The target is a bacterial Trm112 family protein.

Target sequence: MLRQNMPVKQDLLEILCCPVTKVGLEILTNEMQVELNEKIQKGLVRNVGGEIVEEPLEEGLITVDTKTVYRVTSDIPNMIPSEGIPIGDENLISKS

Starting binder, a 94-residue minibinder: SPLLKKIITKIRLKKYKGVFNILYNIDLHMFDDLIAKGKGITKKDLKEFEKFGDKIFKKMDKLESDEELEPVLKEIKNNKVFRKLKRAVKADQQ

Structure prediction before any mutation:
């Protein structure tokens, strides 16, 4: 099912920011999400707090500087700093 | 079921309140940091933000539907002290 652009979600995105750096957030693209989830399923992803991320993402938000992903579950973002997923030097998705 | 839908909505609104509480507490720490650094944010700004926060969370406690959330989101994004914090944080990152 395609996501619909609703005023509540747009206004929420304007309020949200990275809880660490305060930069803006964007919707994590499906392509990036699939690539990240493949690494999660291989046990290759640790969150900021050092814990292995065990569950694939339903949806995500990514910082505009592309350094951190935050999980979204049932349209509700997880904004806990230690549960952010750092994006390292590896490229998840070509940024052409 | 109308009863099940109402229960699900209440759970969702409670989770949204949790998100705002996380962001609010992080914003309070950023106020403290910017005040200590002398970055154009004052203790008066912090007190005003705390009063605004109290007002917002009281509104959140009374919400009954997702549609009622939109006005609250607009009030937060347009709040002058919230916007002042955003500008000060952006300037400090340079």

All structures here are predicted, and the binding outcomes are computed from them rather than measured.

Summary for Y16Q: a large predicted setback against the starting binder, which is the first parent. Y16, on binder helix 1, lies against L12 and I76 of the target. With glutamine there, the binder cannot be placed on the target with confidence, so there are no new contacts to compare. The likely explanation is that a flexible amide replaces an aromatic ring poorly against two aliphatic side chains.

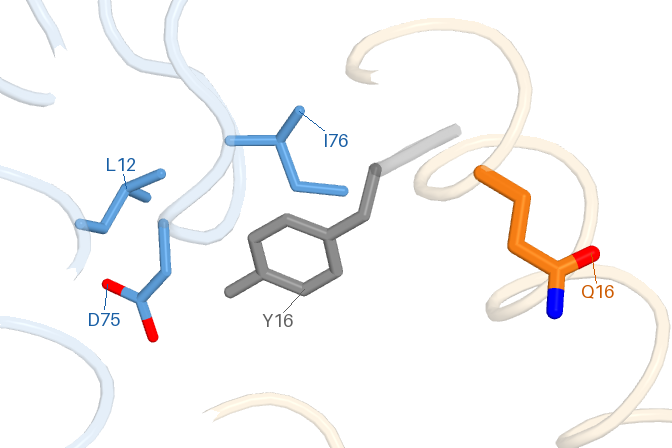
Y16Q laid onto the parent's pose near target L12, D75 and I76, with the old side chain gray, the new one orange and target residues blue. Only one of the repeated predictions is pictured each time, with dashes for its possible hydrogen bonds; some don't hold up in repeat predictions, and the text doesn't count them.

Y16D: predicted binding deteriorates sharply versus the parent. This mutant also removes the ring that covers target L12 and I76, and it too has no reliable bound position. Aspartate is short and charged, so it probably cannot span that nonpolar surface and would be costly to bury there.

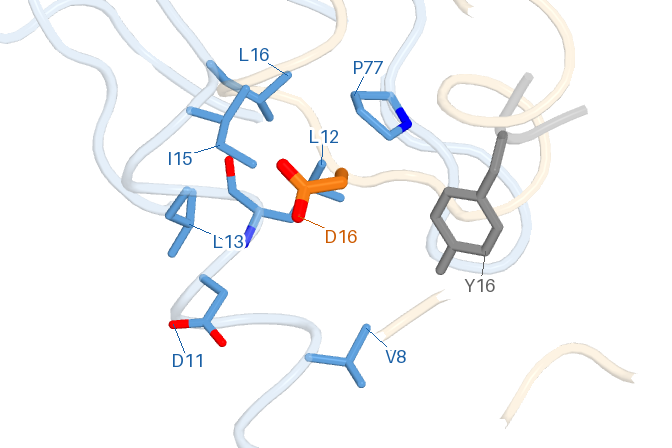
Y16D laid onto the parent's pose, with target residues including D11, L12, I15 and L16.

The H29E mutant is predicted to gain a great deal of affinity for the target. H29, farther along binder helix 1, has no consistent partner, whereas E29 forms a salt bridge with target K22. Binder I26 and M30 already lie against that lysine, and the glutamate plausibly completes the site by supplying a negative charge, which histidine cannot. H29E is carried forward, and this mutant becomes the parent.

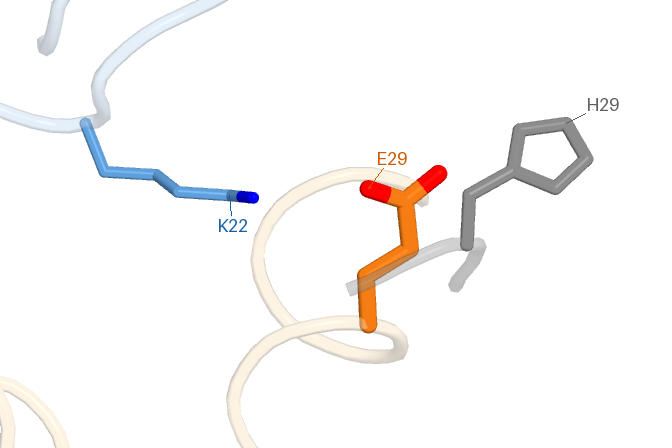
H29E in the binder, shown with target K22.

Y16D in the binder, now alongside E29, is expected to lower affinity for the target severely. In the new parent Y16 still rests on target L12 and I76, and aspartate again leaves the complex uncertain. The added salt bridge evidently cannot make up for losing the tyrosine.

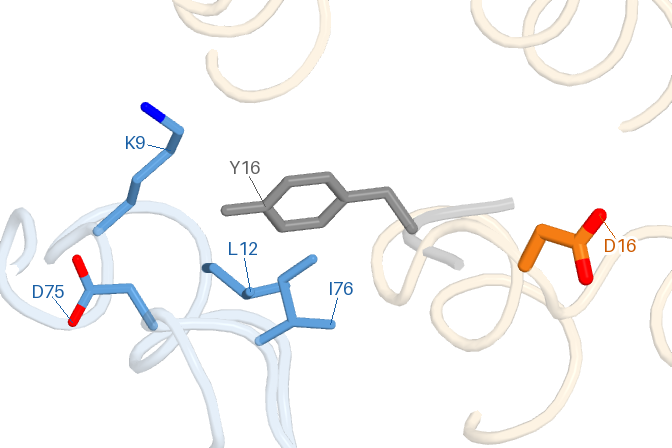
Y16D superimposed on the parent's pose, with target K9, L12, D75 and I76.

Summary for G18K: a neutral change in predicted binding. G18 on binder helix 1 makes no regular contact, and the lysine only grazes target I80. The position seems to have room for a long side chain, but this one finds little to hold. The parent keeps its glycine.

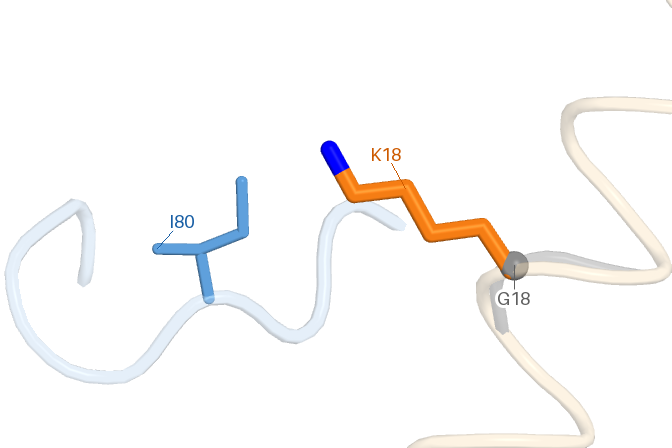
G18K in the binder, shown with target I80.

Y16K: modelled binding falls far below that of the parent. The tyrosine's contacts with target L12 and I76 give way to a complex with no dependable arrangement. Neutral, negative and positive replacements all fare badly at this position, which suggests that the shared problem is the missing ring and its broad nonpolar face, whatever the charge.

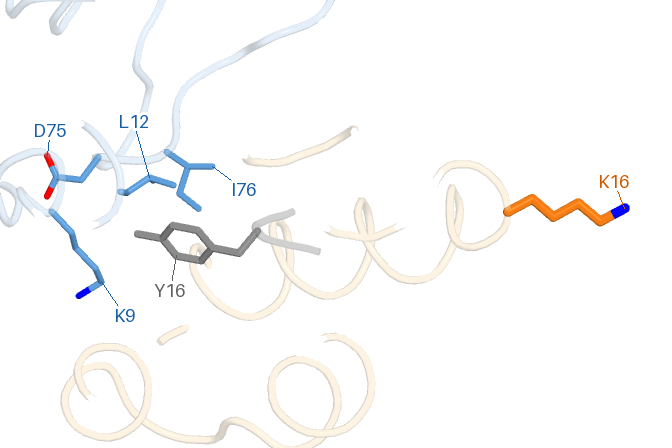
Y16K laid onto the parent's pose, with target K9, L12, D75 and I76.

The K74N mutant is predicted to keep roughly the affinity of the parent. K74 on binder helix 3 forms a salt bridge with target D11, which the shorter, uncharged asparagine hardly reaches. Meanwhile, binder E70 picks up a salt bridge with target K9. One ion pair may offset the other, or the original may contribute little. The change is not kept.

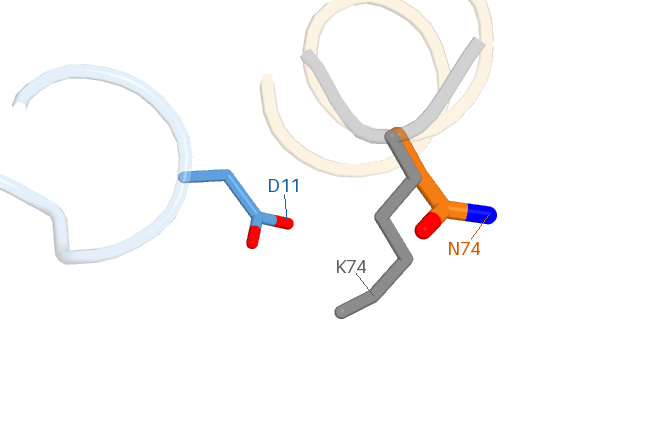
K74N in the binder, shown with target D11.

K86Y in the binder is expected to lower affinity greatly. K86, on helix 4, only brushes target I15 in the parent, although in the starting binder it donates a hydrogen bond to the backbone of target E14. The mutant yields no trustworthy complex. A rigid ring may fit poorly where a flexible amine approaches the target backbone, but the parent's light contact does not explain so large a loss.

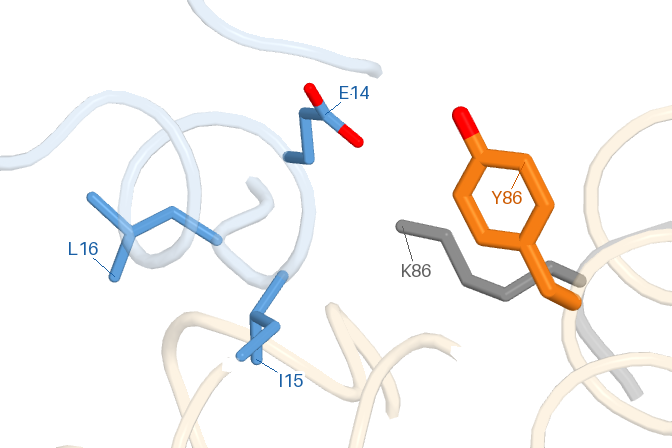
K86Y superimposed on the parent's pose, with target E14, I15 and L16.

Summary for K55E: no appreciable change in predicted binding. Position 55 is on binder helix 2, and neither lysine nor glutamate engages the target from there, which probably explains why the charge can be reversed. Binder F20 loses its contact with target L12 at no evident cost. The parent stays as it is.

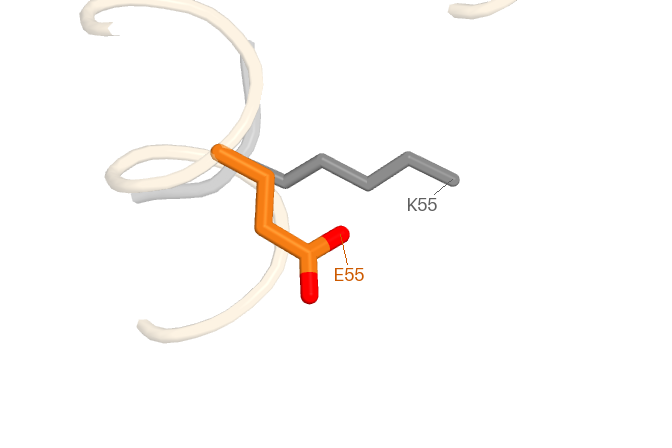
K55E in the binder, with no target residue close enough to be drawn.

K15E: computed binding holds steady versus the parent. K15 on binder helix 1 lies against target I76, and glutamate does the same. Both side chains have methylene groups ahead of their charged tips, so the contact probably depends on that nonpolar stem more than on the charge. K15 is retained.

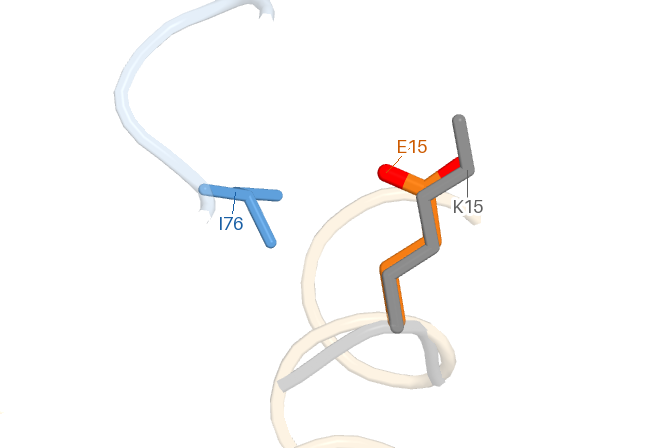
K15E in the binder, shown with target I76.

The I26W mutant is predicted to lose much of its affinity for the target. I26 on binder helix 1 sits against target P19 and K22. Tryptophan keeps both and also reaches target M79 and P81, while binder Y16 gains a hydrogen bond to the backbone of target D75. However, binder R12 loses its hydrogen bond to the backbone of target S74, and binder I22 comes away from target M79. The bulky ring seems to win its contacts by disturbing the seating of the helix.

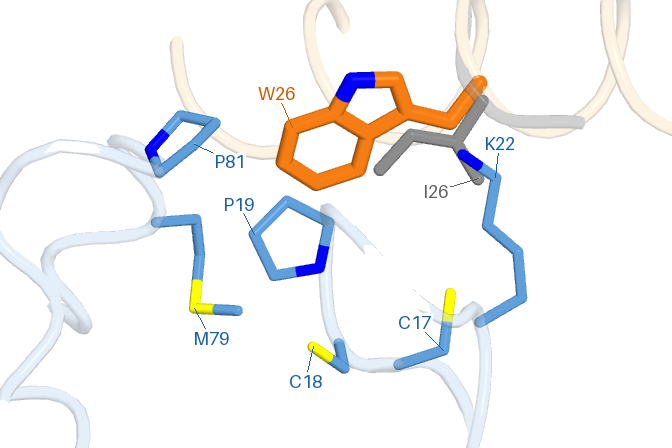
I26W in the binder, with target residues including P19, K22, M79 and P81.

K74I in the binder is expected to leave affinity essentially intact. Isoleucine gives up the salt bridge to target D11 and makes only glancing contact with it. No replacement ion pair appears this time, so the two mutants at position 74 together suggest that the bridge is dispensable. The parent is unchanged.

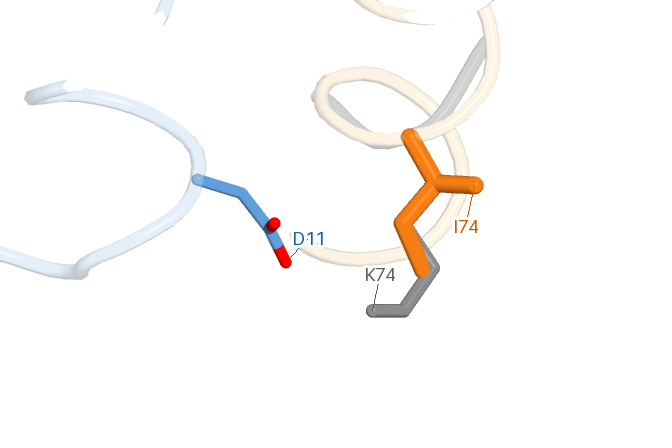
K74I in the binder, shown with target D11.

Summary for R12N: a major setback in predicted binding. R12 on binder helix 1 makes a hydrogen bond to the backbone of target S74 and leans on target I76. With asparagine, no bound arrangement is modelled with confidence. This parent appears to depend on the long arginine to secure that part of the helix.

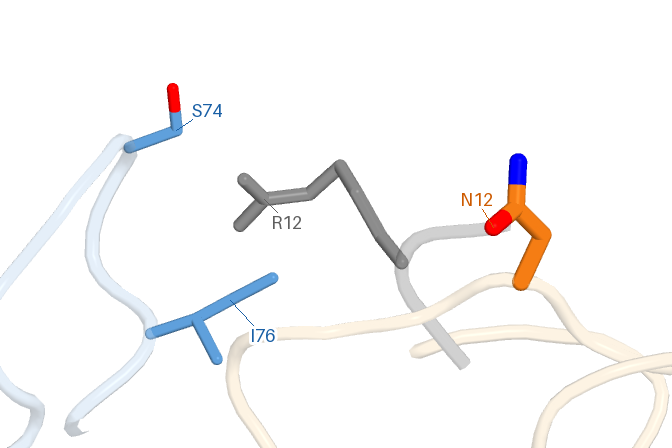
R12N in the binder, shown with target S74 and I76.

I26Y: predicted binding deteriorates steeply versus the parent. Tyrosine keeps the contact with target P19 and adds target P81, but loses the isoleucine's packing against target K22. A new salt bridge from binder D27 to that lysine does not rescue the mutant. As with tryptophan, a large aromatic side chain seems to be more than this site can comfortably hold.

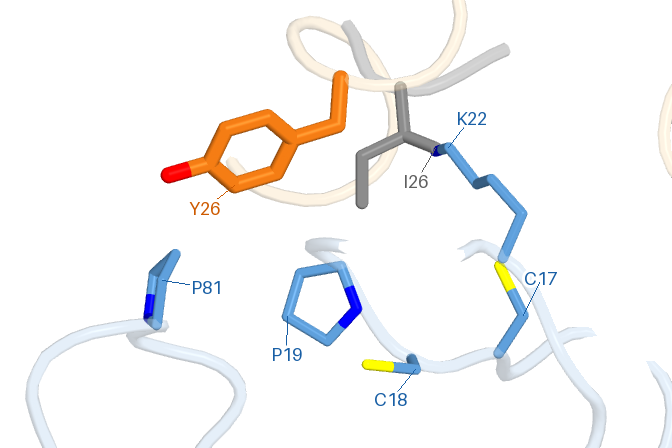
I26Y in the binder, shown with target C17, C18, P19, K22 and P81.

The D54K mutant is predicted to bind about as well as the parent. Like its neighbor at position 55, this helix 2 residue has no lasting contact with the target before or after its charge is reversed. It appears to lie outside the binding face, and the change is not carried forward.

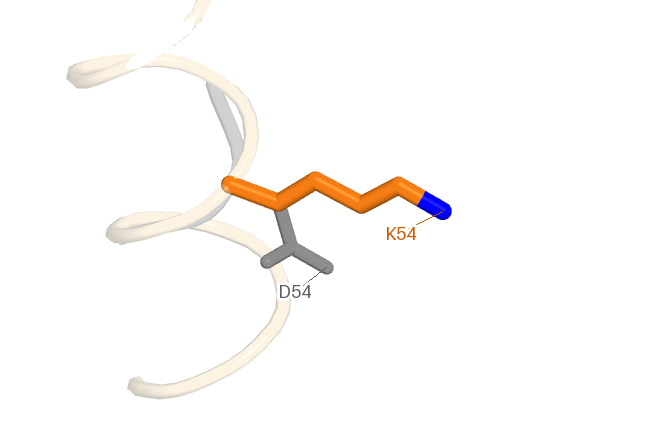
D54K in the binder, with no target residue near enough to show.

L23F in the binder is expected to reduce affinity by a wide margin. L23 on helix 1 rests on target L16, and phenylalanine extends that contact to target C17 and M79. Binder R12 gains a salt bridge with target D75 and binder Y16 a hydrogen bond to its backbone, but binder I22 loses target M79. That loss also accompanies I26W, hinting that extra bulk in this stretch shifts the helix into a less favorable fit despite the added contacts.

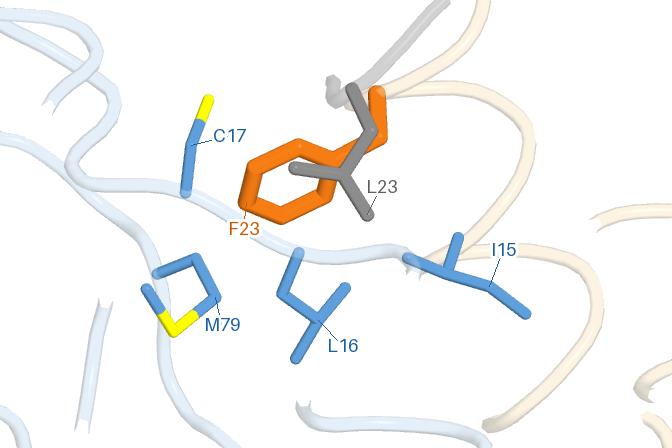
L23F in the binder, shown with target I15, L16, C17 and M79.

Summary for I26T: a predicted improvement. Threonine is branched like isoleucine but smaller and more polar, and it keeps the contacts with target P19 and K22. Elsewhere, binder I22 now meets target P19, binder L23 reaches target I15, and binder Q93 makes a hydrogen bond to the backbone of target K22. The smaller side chain may let its neighbors settle closer, which fits the poor showing of both aromatic replacements. I26T joins H29E in the new parent.

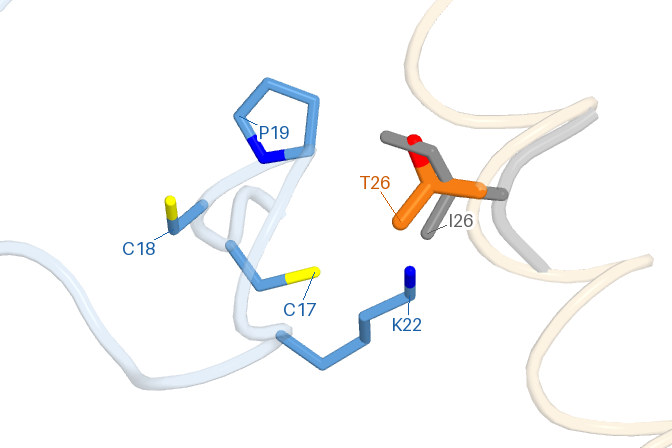
I26T in the binder, shown with target C17, C18, P19 and K22.

R12N, repeated with T26 in place: modelled binding stays level with the parent. Asparagine loses the hydrogen bond to the backbone of target S74 but still lies against target I76. The two R12N mutants differ only at position 26, so the fit gained with threonine plausibly makes the binder less reliant on its arginine. The cost of a change can thus depend on the rest of the interface. R12 is retained.

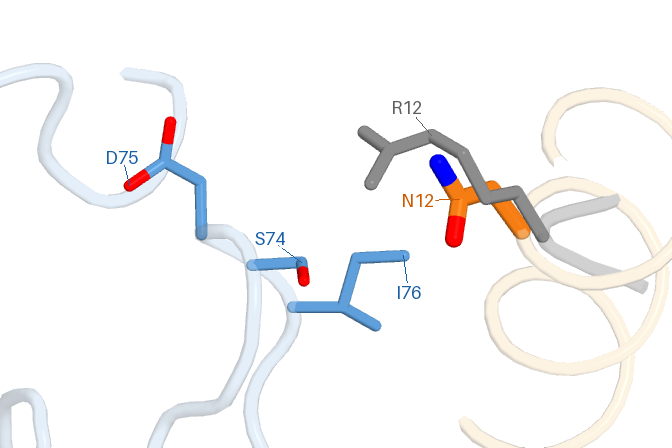
R12N in the binder, shown with target S74, D75 and I76.

The L23Q mutant is predicted to gain affinity for the target. Glutamine preserves the leucine's packing against target I15 and L16 and adds a hydrogen bond to the backbone of target C17. Binder V19 now contacts target L16, binder M30 contacts target C17, and binder E70 forms a salt bridge with target K9. In exchange, binder I22 leaves target P19 and binder K77 leaves target I15. A slim side chain with a polar tip probably suits this spot because it can satisfy a backbone group without the bulk of phenylalanine. L23Q is carried forward.

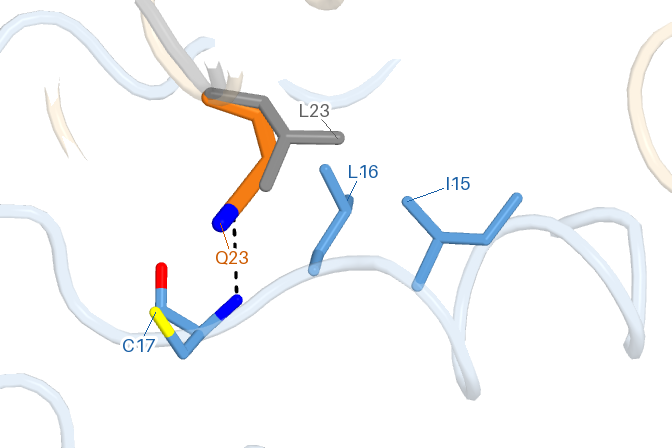
L23Q in the binder, shown with target I15, L16 and C17.

The best design overall combines L23Q, I26T and H29E. Its interface is modelled with confidence, and it is predicted to bind far better than the starting binder.

Final binder sequence: SPLLKKIITKIRLKKYKGVFNIQYNTDLEMFDDLIAKGKGITKKDLKEFEKFGDKIFKKMDKLESDEELEPVLKEIKNNKVFRKLKRAVKADQQ

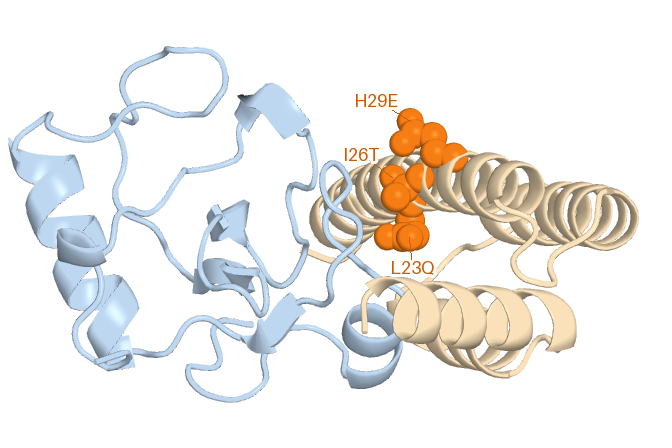
The whole final complex, with the target pale blue, the binder pale orange and the side chains changed by L23Q, I26T and H29E as orange spheres.

Against this target, the predictions favor a binder whose helix 1 covers the nonpolar surface formed by target L12, I15, L16, P19, I76 and M79. On that helix they favor tyrosine at position 16, glutamine at 23 to pack while bonding to the target backbone, a small side chain such as threonine at 26, and glutamate at 29 to pair with target K22. Binder R12 is worth keeping, although it matters much less once T26 is present. Lysine is preferred to tyrosine at binder position 86, for reasons the contacts leave unclear.

Helices 3 and 4 complete the modelled interface. Binder L73, I76 and F82 gather around target I15, and binder K77 pairs with target D11 and E14, though no mutant tests these positions. The changes tried at binder positions 15, 18, 54, 55 and 74 make little predicted difference. What the predictions disfavor is replacing the ring of binder Y16 with an amide or a charged side chain, and putting aromatic bulk at binder positions 23 or 26, even when it reaches more of the target.